Q: What surface of the target does the binder cover?

A: The binder, a nanobody, lies across a largely hydrophobic patch of strands and adjoining loops on a cystatin domain-containing protein from Mirini. Every structure here is computed, and each effect on binding reflects how a prediction model judges the interface, with nothing measured.

Q: The target sequence is: MFRFFVLAFALVAATNAINLDAIKPIAGGLMKGTVAQEKLQSVLAQANSDEKVKSIDNVKMQVVAGIRFIVDFTTQEDKQCTAIWVDAPWKNPKIQNVSVSCK

The starting nanobody is: QVQLVESGGGLVQAGGSLRLSCAASGRTSSILMVGWFRQAPGKEREFVAAITWSSGSTYYADSVKGRFTISRDNAKNTVYLQMNSLKPEDTAVYYCAAVVLDPNGEMNGEFDYWGQGTQVTVSS

The predicted pose of the binder on its target:
């Protein structure tokens, strides 16, 4: 029980790698959306990912300090990947906290 | 559909103040965020300030922090930009823009609705 609080605090401290299971709908909840393939490709480039997008399979968004995107996509090599980022126009760069994960 | 109309632009001396208004009409219940942007001659459009519709959280470009204040009057569906301590480099056309939920309950996270712009000129 007591070690559980230490683990939860460590997860909060690692905010740049957002755990999807820990996500709460704070500002308007998760919403379905769309994203242009060229925008997703540019986000991958910013994250130094060499993956080339073949198709966008699912898009969810959340209003946070910006607009958070959770995008499932298939690569040209048929890998299934998820990209997560925050679009915050008041920041430089505008695309923040990029996480890319492929199976 | 959302329509946005800016007003309150004009000529002002450096060090002066001006308040811009952005009146929203149409499907205003679909608005998630309103932002102010500006474009000076020969320059790209840049972000100035934003406010979230539901929480009222505010965000500012570094160049305007401490001088500009964004606010919202929910009853009037109007967003304001109070601009104080104006500088000649604040001279630009100011646009308000909105992020909205489409009729299907989806969004693309972009500022898709824009006003016509209002000119602000700060003389030295």
């Amino acid at each position: 029980m007591f070690r559980f609080f230490v683990l939860a605090f460590a997860l909060v401290a690692a905010t740049n790698a957002i755990n999807l299971d820990a996500i709460k709908p704070i500002a308007g909840g998760l919403m379905k959306g769309t994203v242009a393939q060229e925008k997703l490709q540019s986000v991958l480039a910013q994250a130094n990912s060499d993956e080339k997008v073949k198709s966008i399979d699912n898009v969810k968004m959340q209003v946070v300090a910006g607009i958070r995107f959770i995008v499932d996509f298939t690569t040209q090599e048929d890998k299934q990947c998820t990209a997560i980022w925050v679009d915050a126009p008041w920041k430089n760069p505008k695309i923040q906290n990029v996480s890319v994960s492929c199976k | 559909q959302v329509q946005l109309v800016e007003s309150g632009g004009g000529l002002v001396q450096a060090g002066g103040s001006l308040r811009l208004s952005c009146a929203a009409s149409g499907r205003t219940s679909s608005i998630l965020m309103v932002g102010w942007f500006r474009q000076a001659p020969g320059k790209e459009r840049e972000f100035v300030a934003a406010i979230t519709w539901s929480s009222g959280s505010t965000y500012y470009a570094d160049s305007v922090k401490g001088r500009f204040t964004i606010s919202r009057d929910n009853a009037k569906n109007t967003v304001y930009l109070q601009m104080n301590s104006l500088k000649p480099e604040d001279t630009a056309v100011y646009y308000c823009a909105a992020v909205v939920l489409d009729p299907n309950g989806e969004m693309n996270g972009e500022f898709d609705y824009w006003g016509q712009g209002t000119q602000v000129t700060v003389s030295s």

Numbering runs sequentially along each chain, with no antibody scheme. How do the two meet?

A: The nanobody's Leu32 in CDR1 and Met107 in CDR3 rest against target Met31. Its Met33, framework Phe47 and CDR2 Tyr59 gather around target Trp90. This design is the first baseline.

Q: What does the mutant L32F/E106D/M107S do?

A: Predicted affinity is lower. In the baseline, Leu32 meets target Met31, Glu106 lies along target Lys32, and Met107 covers target Met31, Met61 and Ile67. Serine probably leaves that greasy patch underfilled, but the mutant has no reliable placement, so its contacts are unknown.

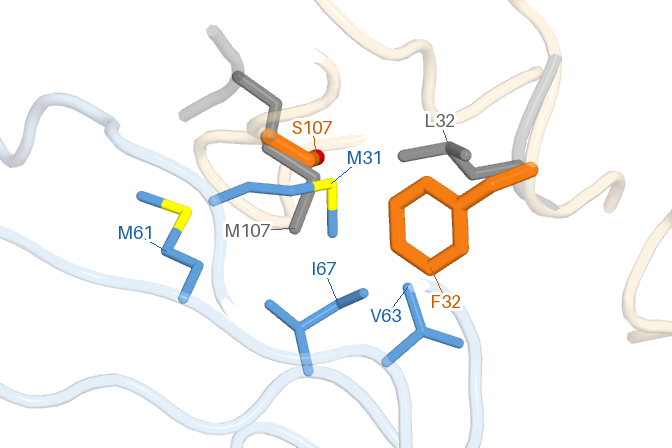
M107S and L32F are overlaid on the earlier pose near Met31, Met61 and Ile67, with old side chains gray, new ones orange and target residues blue. Only one of the repeated predictions is pictured each time, with dashes for its possible hydrogen bonds; the discussion ignores those that don't recur across predictions.

Q: And Y59R/L101F/N108S?

A: The modelled interaction gets weaker, with no dependable pose. Arginine puts a flexible, charged chain where the Tyr59 ring meets target Ala65 and Trp90, plausibly a poor exchange. In CDR3, Leu101 and Asn108 only graze the target to begin with.

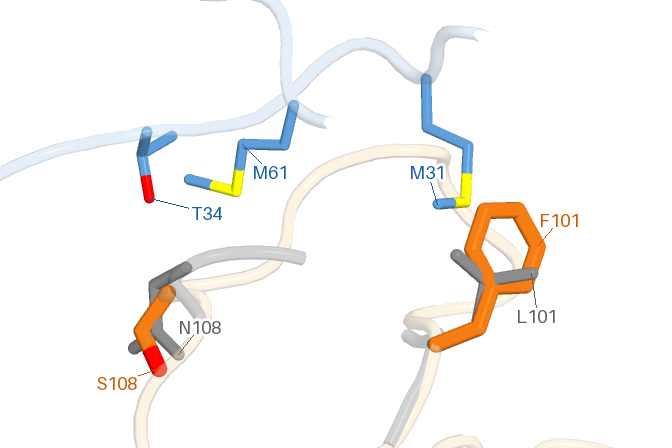
L101F and N108S are overlaid near target Met31, Thr34 and Met61.

Q: What about L101T/G109R/F111L, all in CDR3?

A: It underperforms in silico, and its position is uncertain. All three original residues make only light contact. Gly109, though, lies beside target Met61, Ile67 and Phe69, hydrophobic neighbours that may not accommodate arginine.

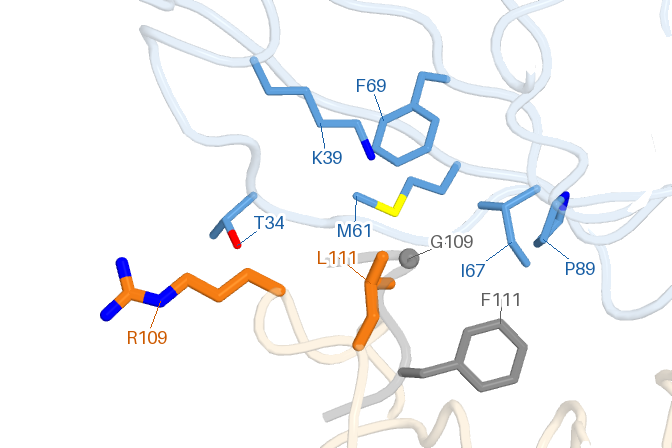
G109R and F111L are overlaid near target Met61, Ile67, Phe69 and Pro89.

Q: How does T52I/P103S/M107V fare?

A: Predicted affinity is higher, making this the baseline. The pose shifts, and CDR2 Ile52 gains a nonpolar contact with target Val63 that threonine lacks. Val107 keeps target Met31 and Met61 and the backbone hydrogen bonds to target Lys32 and Thr34. It gives up target Ile67, which the nanobody's Met33 picks up. Position 103 has no lasting contact either way. The added hydrophobic contact may help, though no mutation is isolated.

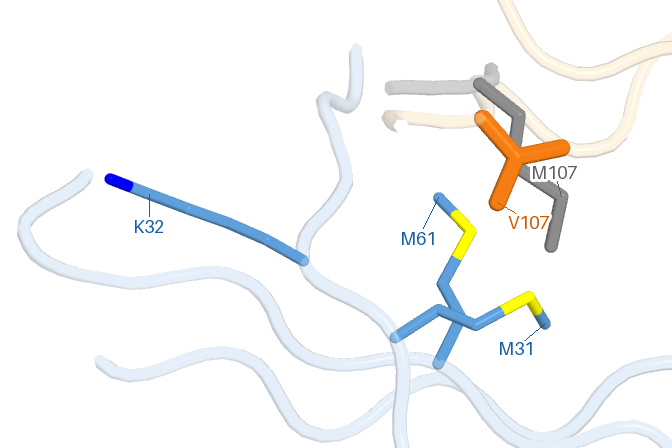
M107V is shown by target Met31, Lys32 and Met61, with the old binder overlaid on the new pose.

Q: What happens with A50G/I51P/Y59P in CDR2?

A: The modelled interaction gets much weaker, and no clear pose emerges. Ala50 and Tyr59 both touch target Trp90, and their replacements offer less surface. Ile51 makes no steady contact, but the two prolines could distort the nanobody's strands.

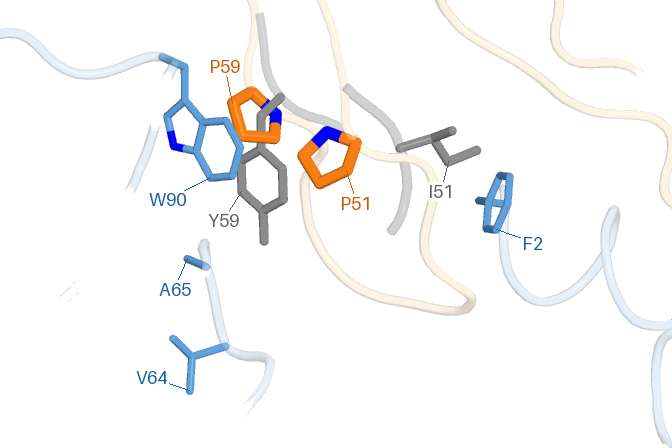
Y59P and I51P are overlaid near target Val64, Ala65 and Trp90.

Q: And V107Q/N108L/G109N?

A: Predicted affinity falls sharply, leaving the placement unresolved. Glutamine brings a polar amide to Val107's spot against target Met31 and Met61, while asparagine might crowd the lightly touching Gly109 site.

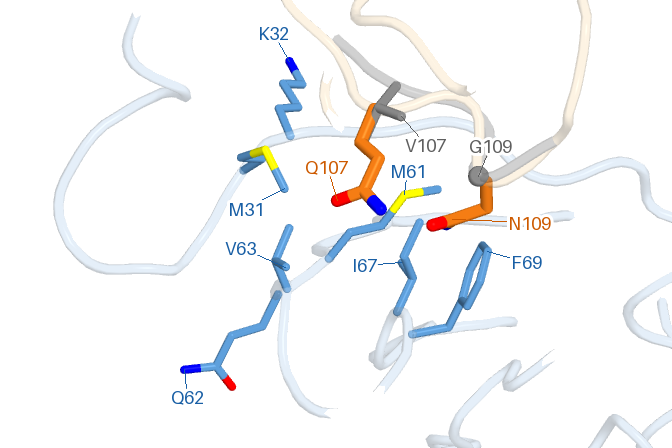
V107Q and G109N are overlaid near target Met31, Met61, Ile67 and Phe69.

Q: What comes of T28N/Y59M/F111V?

A: This mutant underperforms badly in silico and has no trustworthy pose. Thr28 in CDR1 has no stable contact, but Tyr59 meets target Ala65 and Trp90, and Phe111 meets target Pro89. Losing both rings probably costs broad contact with those loops.

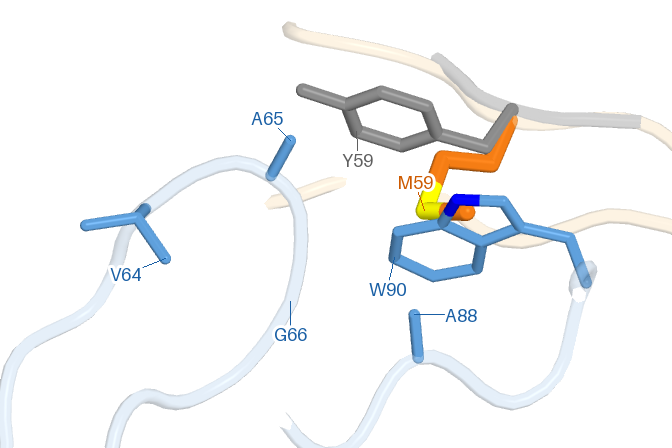
Y59M is overlaid near target Ala65 and Trp90.

Q: How about L32N/S55R/E106L?

A: Far lower affinity is predicted, without a settled pose. Asparagine is a polar substitute for Leu32 against target Met31, and leucine removes Glu106's negative charge beside target Lys32. Either could matter, whereas Ser55 in CDR2 has no consistent contact to lose.

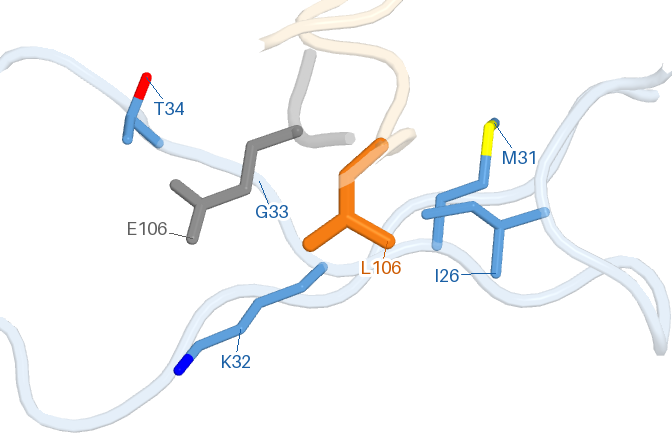
E106L is overlaid near target Met31, Lys32 and Thr34.

Q: And I52L/S54E/G109E?

A: The modelled interaction weakens greatly, and the binder cannot be placed reliably. Leucine reshapes the side chain touching target Val63, while Ser54 holds no steady contact. Glutamate at 109 may be the larger problem, bringing charge toward target Met61, Ile67 and Phe69.

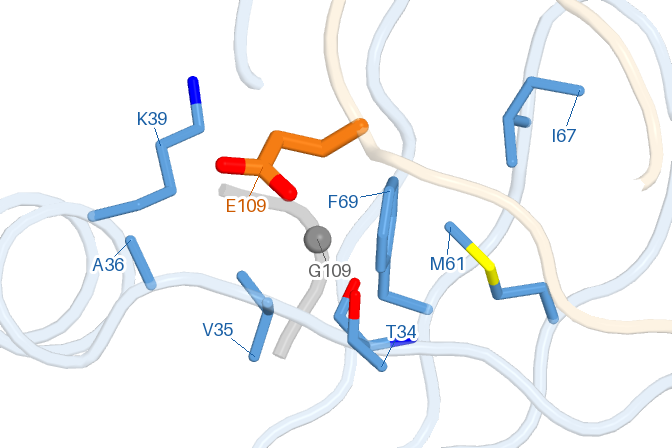
G109E is shown near target Lys39, Met61, Ile67 and Phe69.

Q: What does I51L/Y59L/V107A give?

A: Lower predicted affinity, and an uncertain pose. The residues stay nonpolar, but leucine lacks the ring facing target Trp90, and alanine offers target Met31 and Met61 less than valine does. Lost contact area is a reasonable guess.

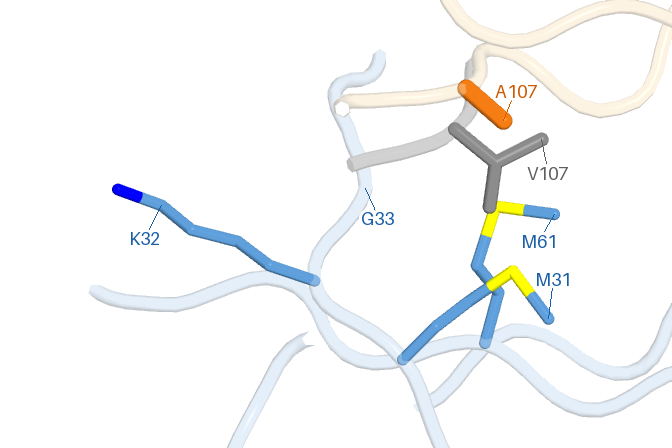
V107A is shown near target Met31, Lys32 and Met61.

Q: And M33I/I52P/G105V?

A: It underperforms the baseline in silico, with no firm placement. Met33 contacts target Ile67, Ile52 contacts target Val63, and CDR3 Gly105 skims target Lys32. Adding proline and replacing glycine both restrict the backbone, which may strain the loops.

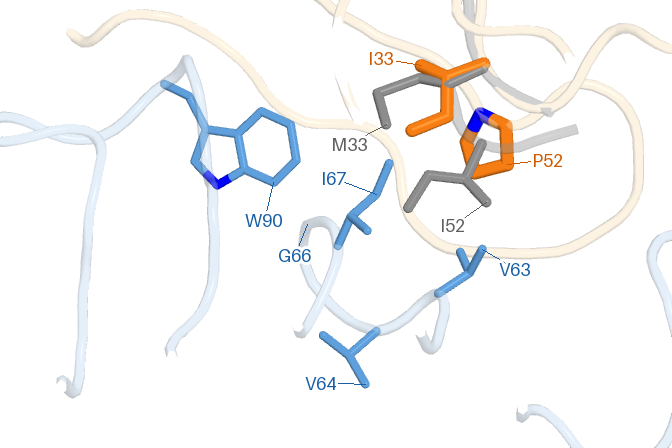
M33I and I52P are overlaid near target Val63, Ile67 and Trp90.

Q: How does S29D/V107Y/G109P do?

A: The modelled interaction is much weaker and the pose unclear. Ser29 in CDR1 has no regular target partner. Tyrosine may be too bulky against target Met31 and Met61, and proline at 109 could bend the stretch that hydrogen-bonds to the target backbone.

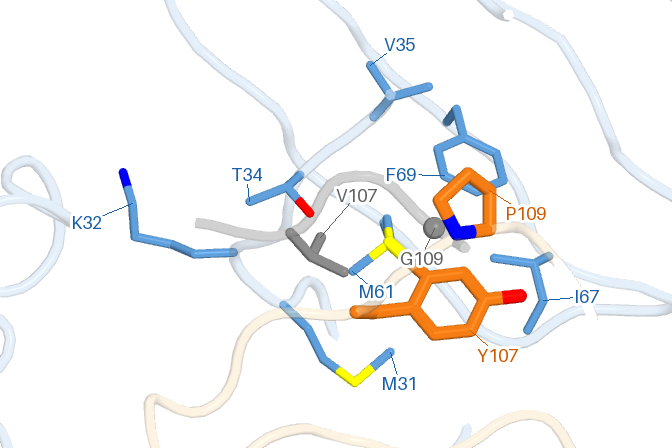
V107Y and G109P are overlaid near target Met31, Thr34, Met61 and Phe69.

Q: What about V34M/V99A/V107I?

A: Predicted affinity drops steeply, and no reliable pose remains. The contacts do not explain it well: neither Val34 in CDR1 nor Val99 in CDR3 steadily touches the target, and isoleucine adds just one carbon to Val107.

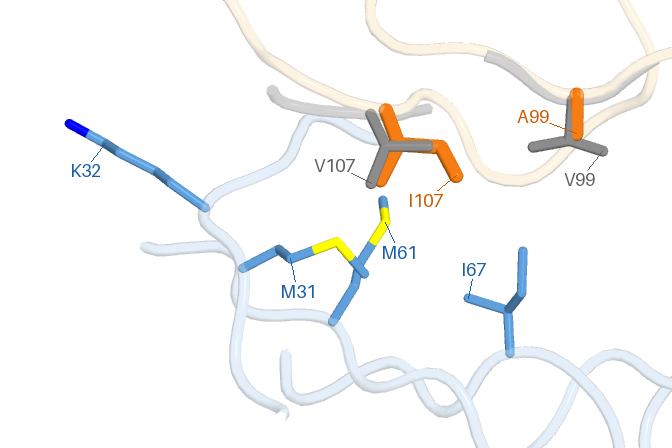
V107I and V99A are overlaid near target Met31, Met61 and Ile67.

Q: And S29N/N108L/G109Q?

A: In silico it underperforms by a wide margin, with its placement in doubt. Ser29 has no steady contact, and Asn108 and Gly109 only brush the area around target Met61 and Phe69. As before, CDR3 may need glycine's small size or flexibility at 109.

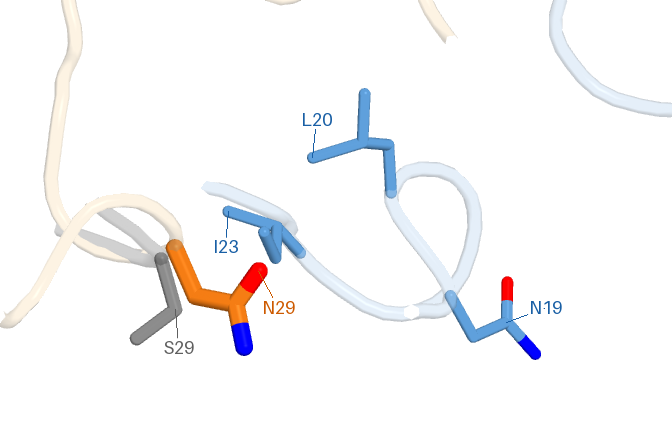
S29N is overlaid near target Asn19, Leu20 and Ile23.

Q: What does V100A/E110G/D112S do in CDR3?

A: The modelled interaction gets stronger, so this becomes the baseline. Glu110 forms a salt bridge with target Lys39 but also sits near the like-charged target Asp87. Glycine loses both and lightly touches target Ile67. Positions 100 and 112 have no lasting contact before or after.

As the pose shifts, the nanobody's Val99 reaches target Ile67, Leu101 reaches target Pro25, and Gly109 forms a backbone hydrogen bond with target Thr34. Less repulsion and a freer loop may outweigh the lost salt bridge.

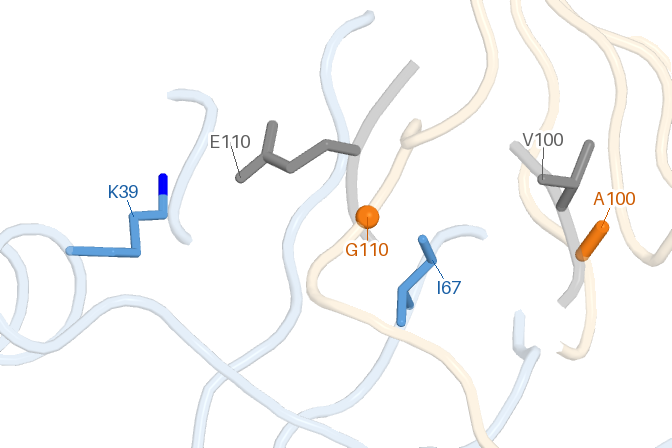
E110G and V100A are shown with target Lys39 and Ile67.

Q: And Y59K/S103I/G109F?

A: Predicted affinity is far lower, with no convincing pose. Lysine removes the ring beside target Trp90, and phenylalanine may disrupt Gly109's backbone bond to target Thr34. Ser103 only grazes target Leu20.

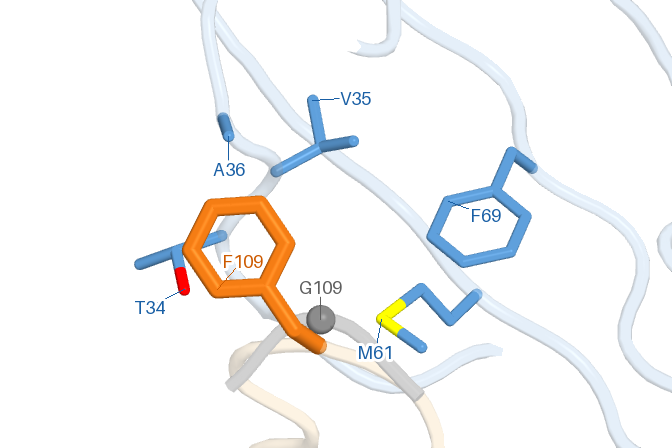
G109F is overlaid near target Thr34, Met61 and Phe69.

Q: How does M33Q/L101A/V107M fare?

A: It underperforms in silico. Met107 makes the same contacts as valine, and Gln33, like methionine, only skims target Val63 and Ile67. Ala101 loses leucine's contacts with target Lys24 and Pro25 and just brushes target Met31. That loss, or a polar amide among hydrophobic neighbours, could account for the decline.

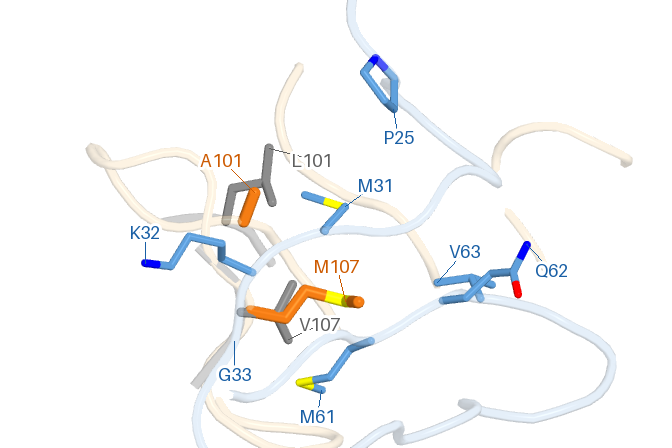
V107M and L101A are shown near target Pro25, Met31 and Met61.

Q: And M33I/V99W/L101A?

A: This mutant strongly outperforms the baseline in silico and replaces it. Ile33 rests against target Ile67, which methionine only skims. Trp99 extends valine's contact with target Ile67 to Phe69 and Asp87. Ala101 again gives up target Lys24 and Pro25, and lightly touches target Ile23.

The pose shifts: the nanobody's Leu32 trades target Pro25 for Ile23, Ile52 leaves target Val63, and Asn104 and Gly105 gain backbone hydrogen bonds with target Lys24. M33I and L101A each also appear in a losing mutant, so tryptophan covering more hydrophobic surface is an attractive explanation, but it is never tested alone.

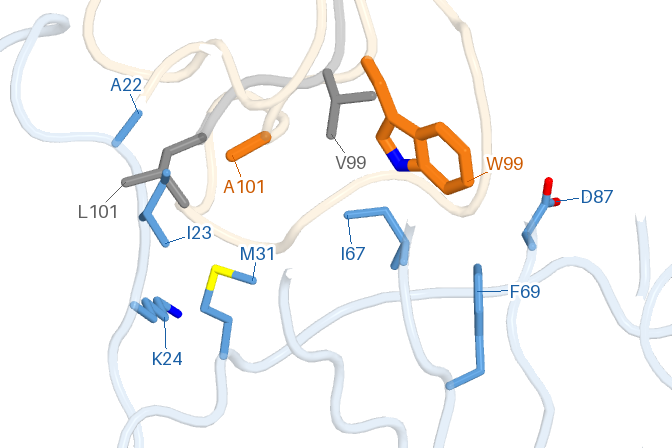
L101A and V99W are shown with target Ile23, Lys24, Ile67, Phe69 and Asp87.

Q: What about L32I/Y59F/G109R?

A: The modelled interaction gets far weaker, and the pose is undetermined. Isoleucine reshapes Leu32's fit against target Ile23, Met31 and Val63, and phenylalanine keeps the ring by target Trp90 but drops the hydroxyl. Arginine is the most drastic change, and may disturb the backbone bond from position 109 to target Thr34.

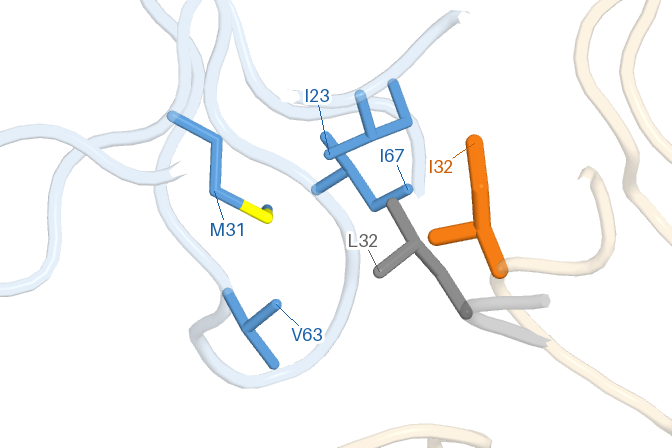
L32I is shown near target Ile23, Met31, Val63 and Ile67.

Q: Which design is best overall?

A: The one carrying T52I/P103S/M107V, V100A/E110G/D112S and M33I/V99W/L101A. Its predicted affinity is far higher than the starting design's, and its interface is modelled with confidence.

Its sequence is: QVQLVESGGGLVQAGGSLRLSCAASGRTSSILIVGWFRQAPGKEREFVAAIIWSSGSTYYADSVKGRFTISRDNAKNTVYLQMNSLKPEDTAVYYCAAWAADSNGEVNGGFSYWGQGTQVTVSS

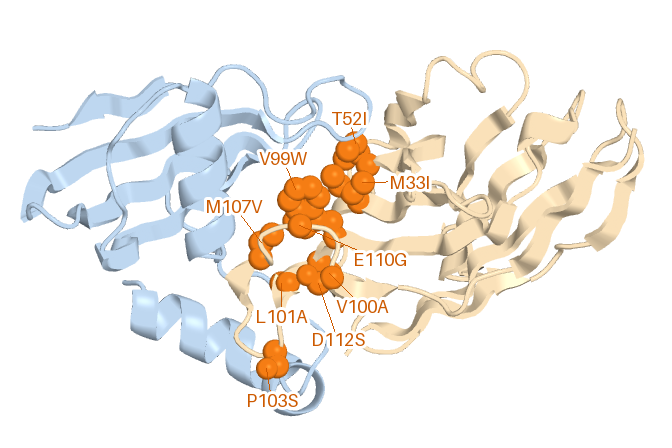
The final complex shows the target in pale blue and the binder in pale orange, with side chains that differ from the start as orange spheres.

Q: What does this target want from a binder?

A: The predictions favor hydrophobic coverage flanked by backbone hydrogen bonds. On the nanobody, that means leucine at 32 against target Ile23, Met31 and Val63, isoleucine at 33 against target Ile67, and tryptophan at 99 over target Ile67 and Phe69. Phe47, Ala50 and Tyr59 surround target Trp90. Position 107 suits valine or methionine against target Met31 and Met61, and the CDR3 backbone bonds to target Lys24, Lys32 and Thr34.

They disfavor replacing Gly109 or Tyr59, putting polar, tiny or aromatic residues at 107, adding prolines to CDR2 and, more tentatively, keeping an acid at 110 near target Asp87. Because the mutations always come in groups, each preference is an inference.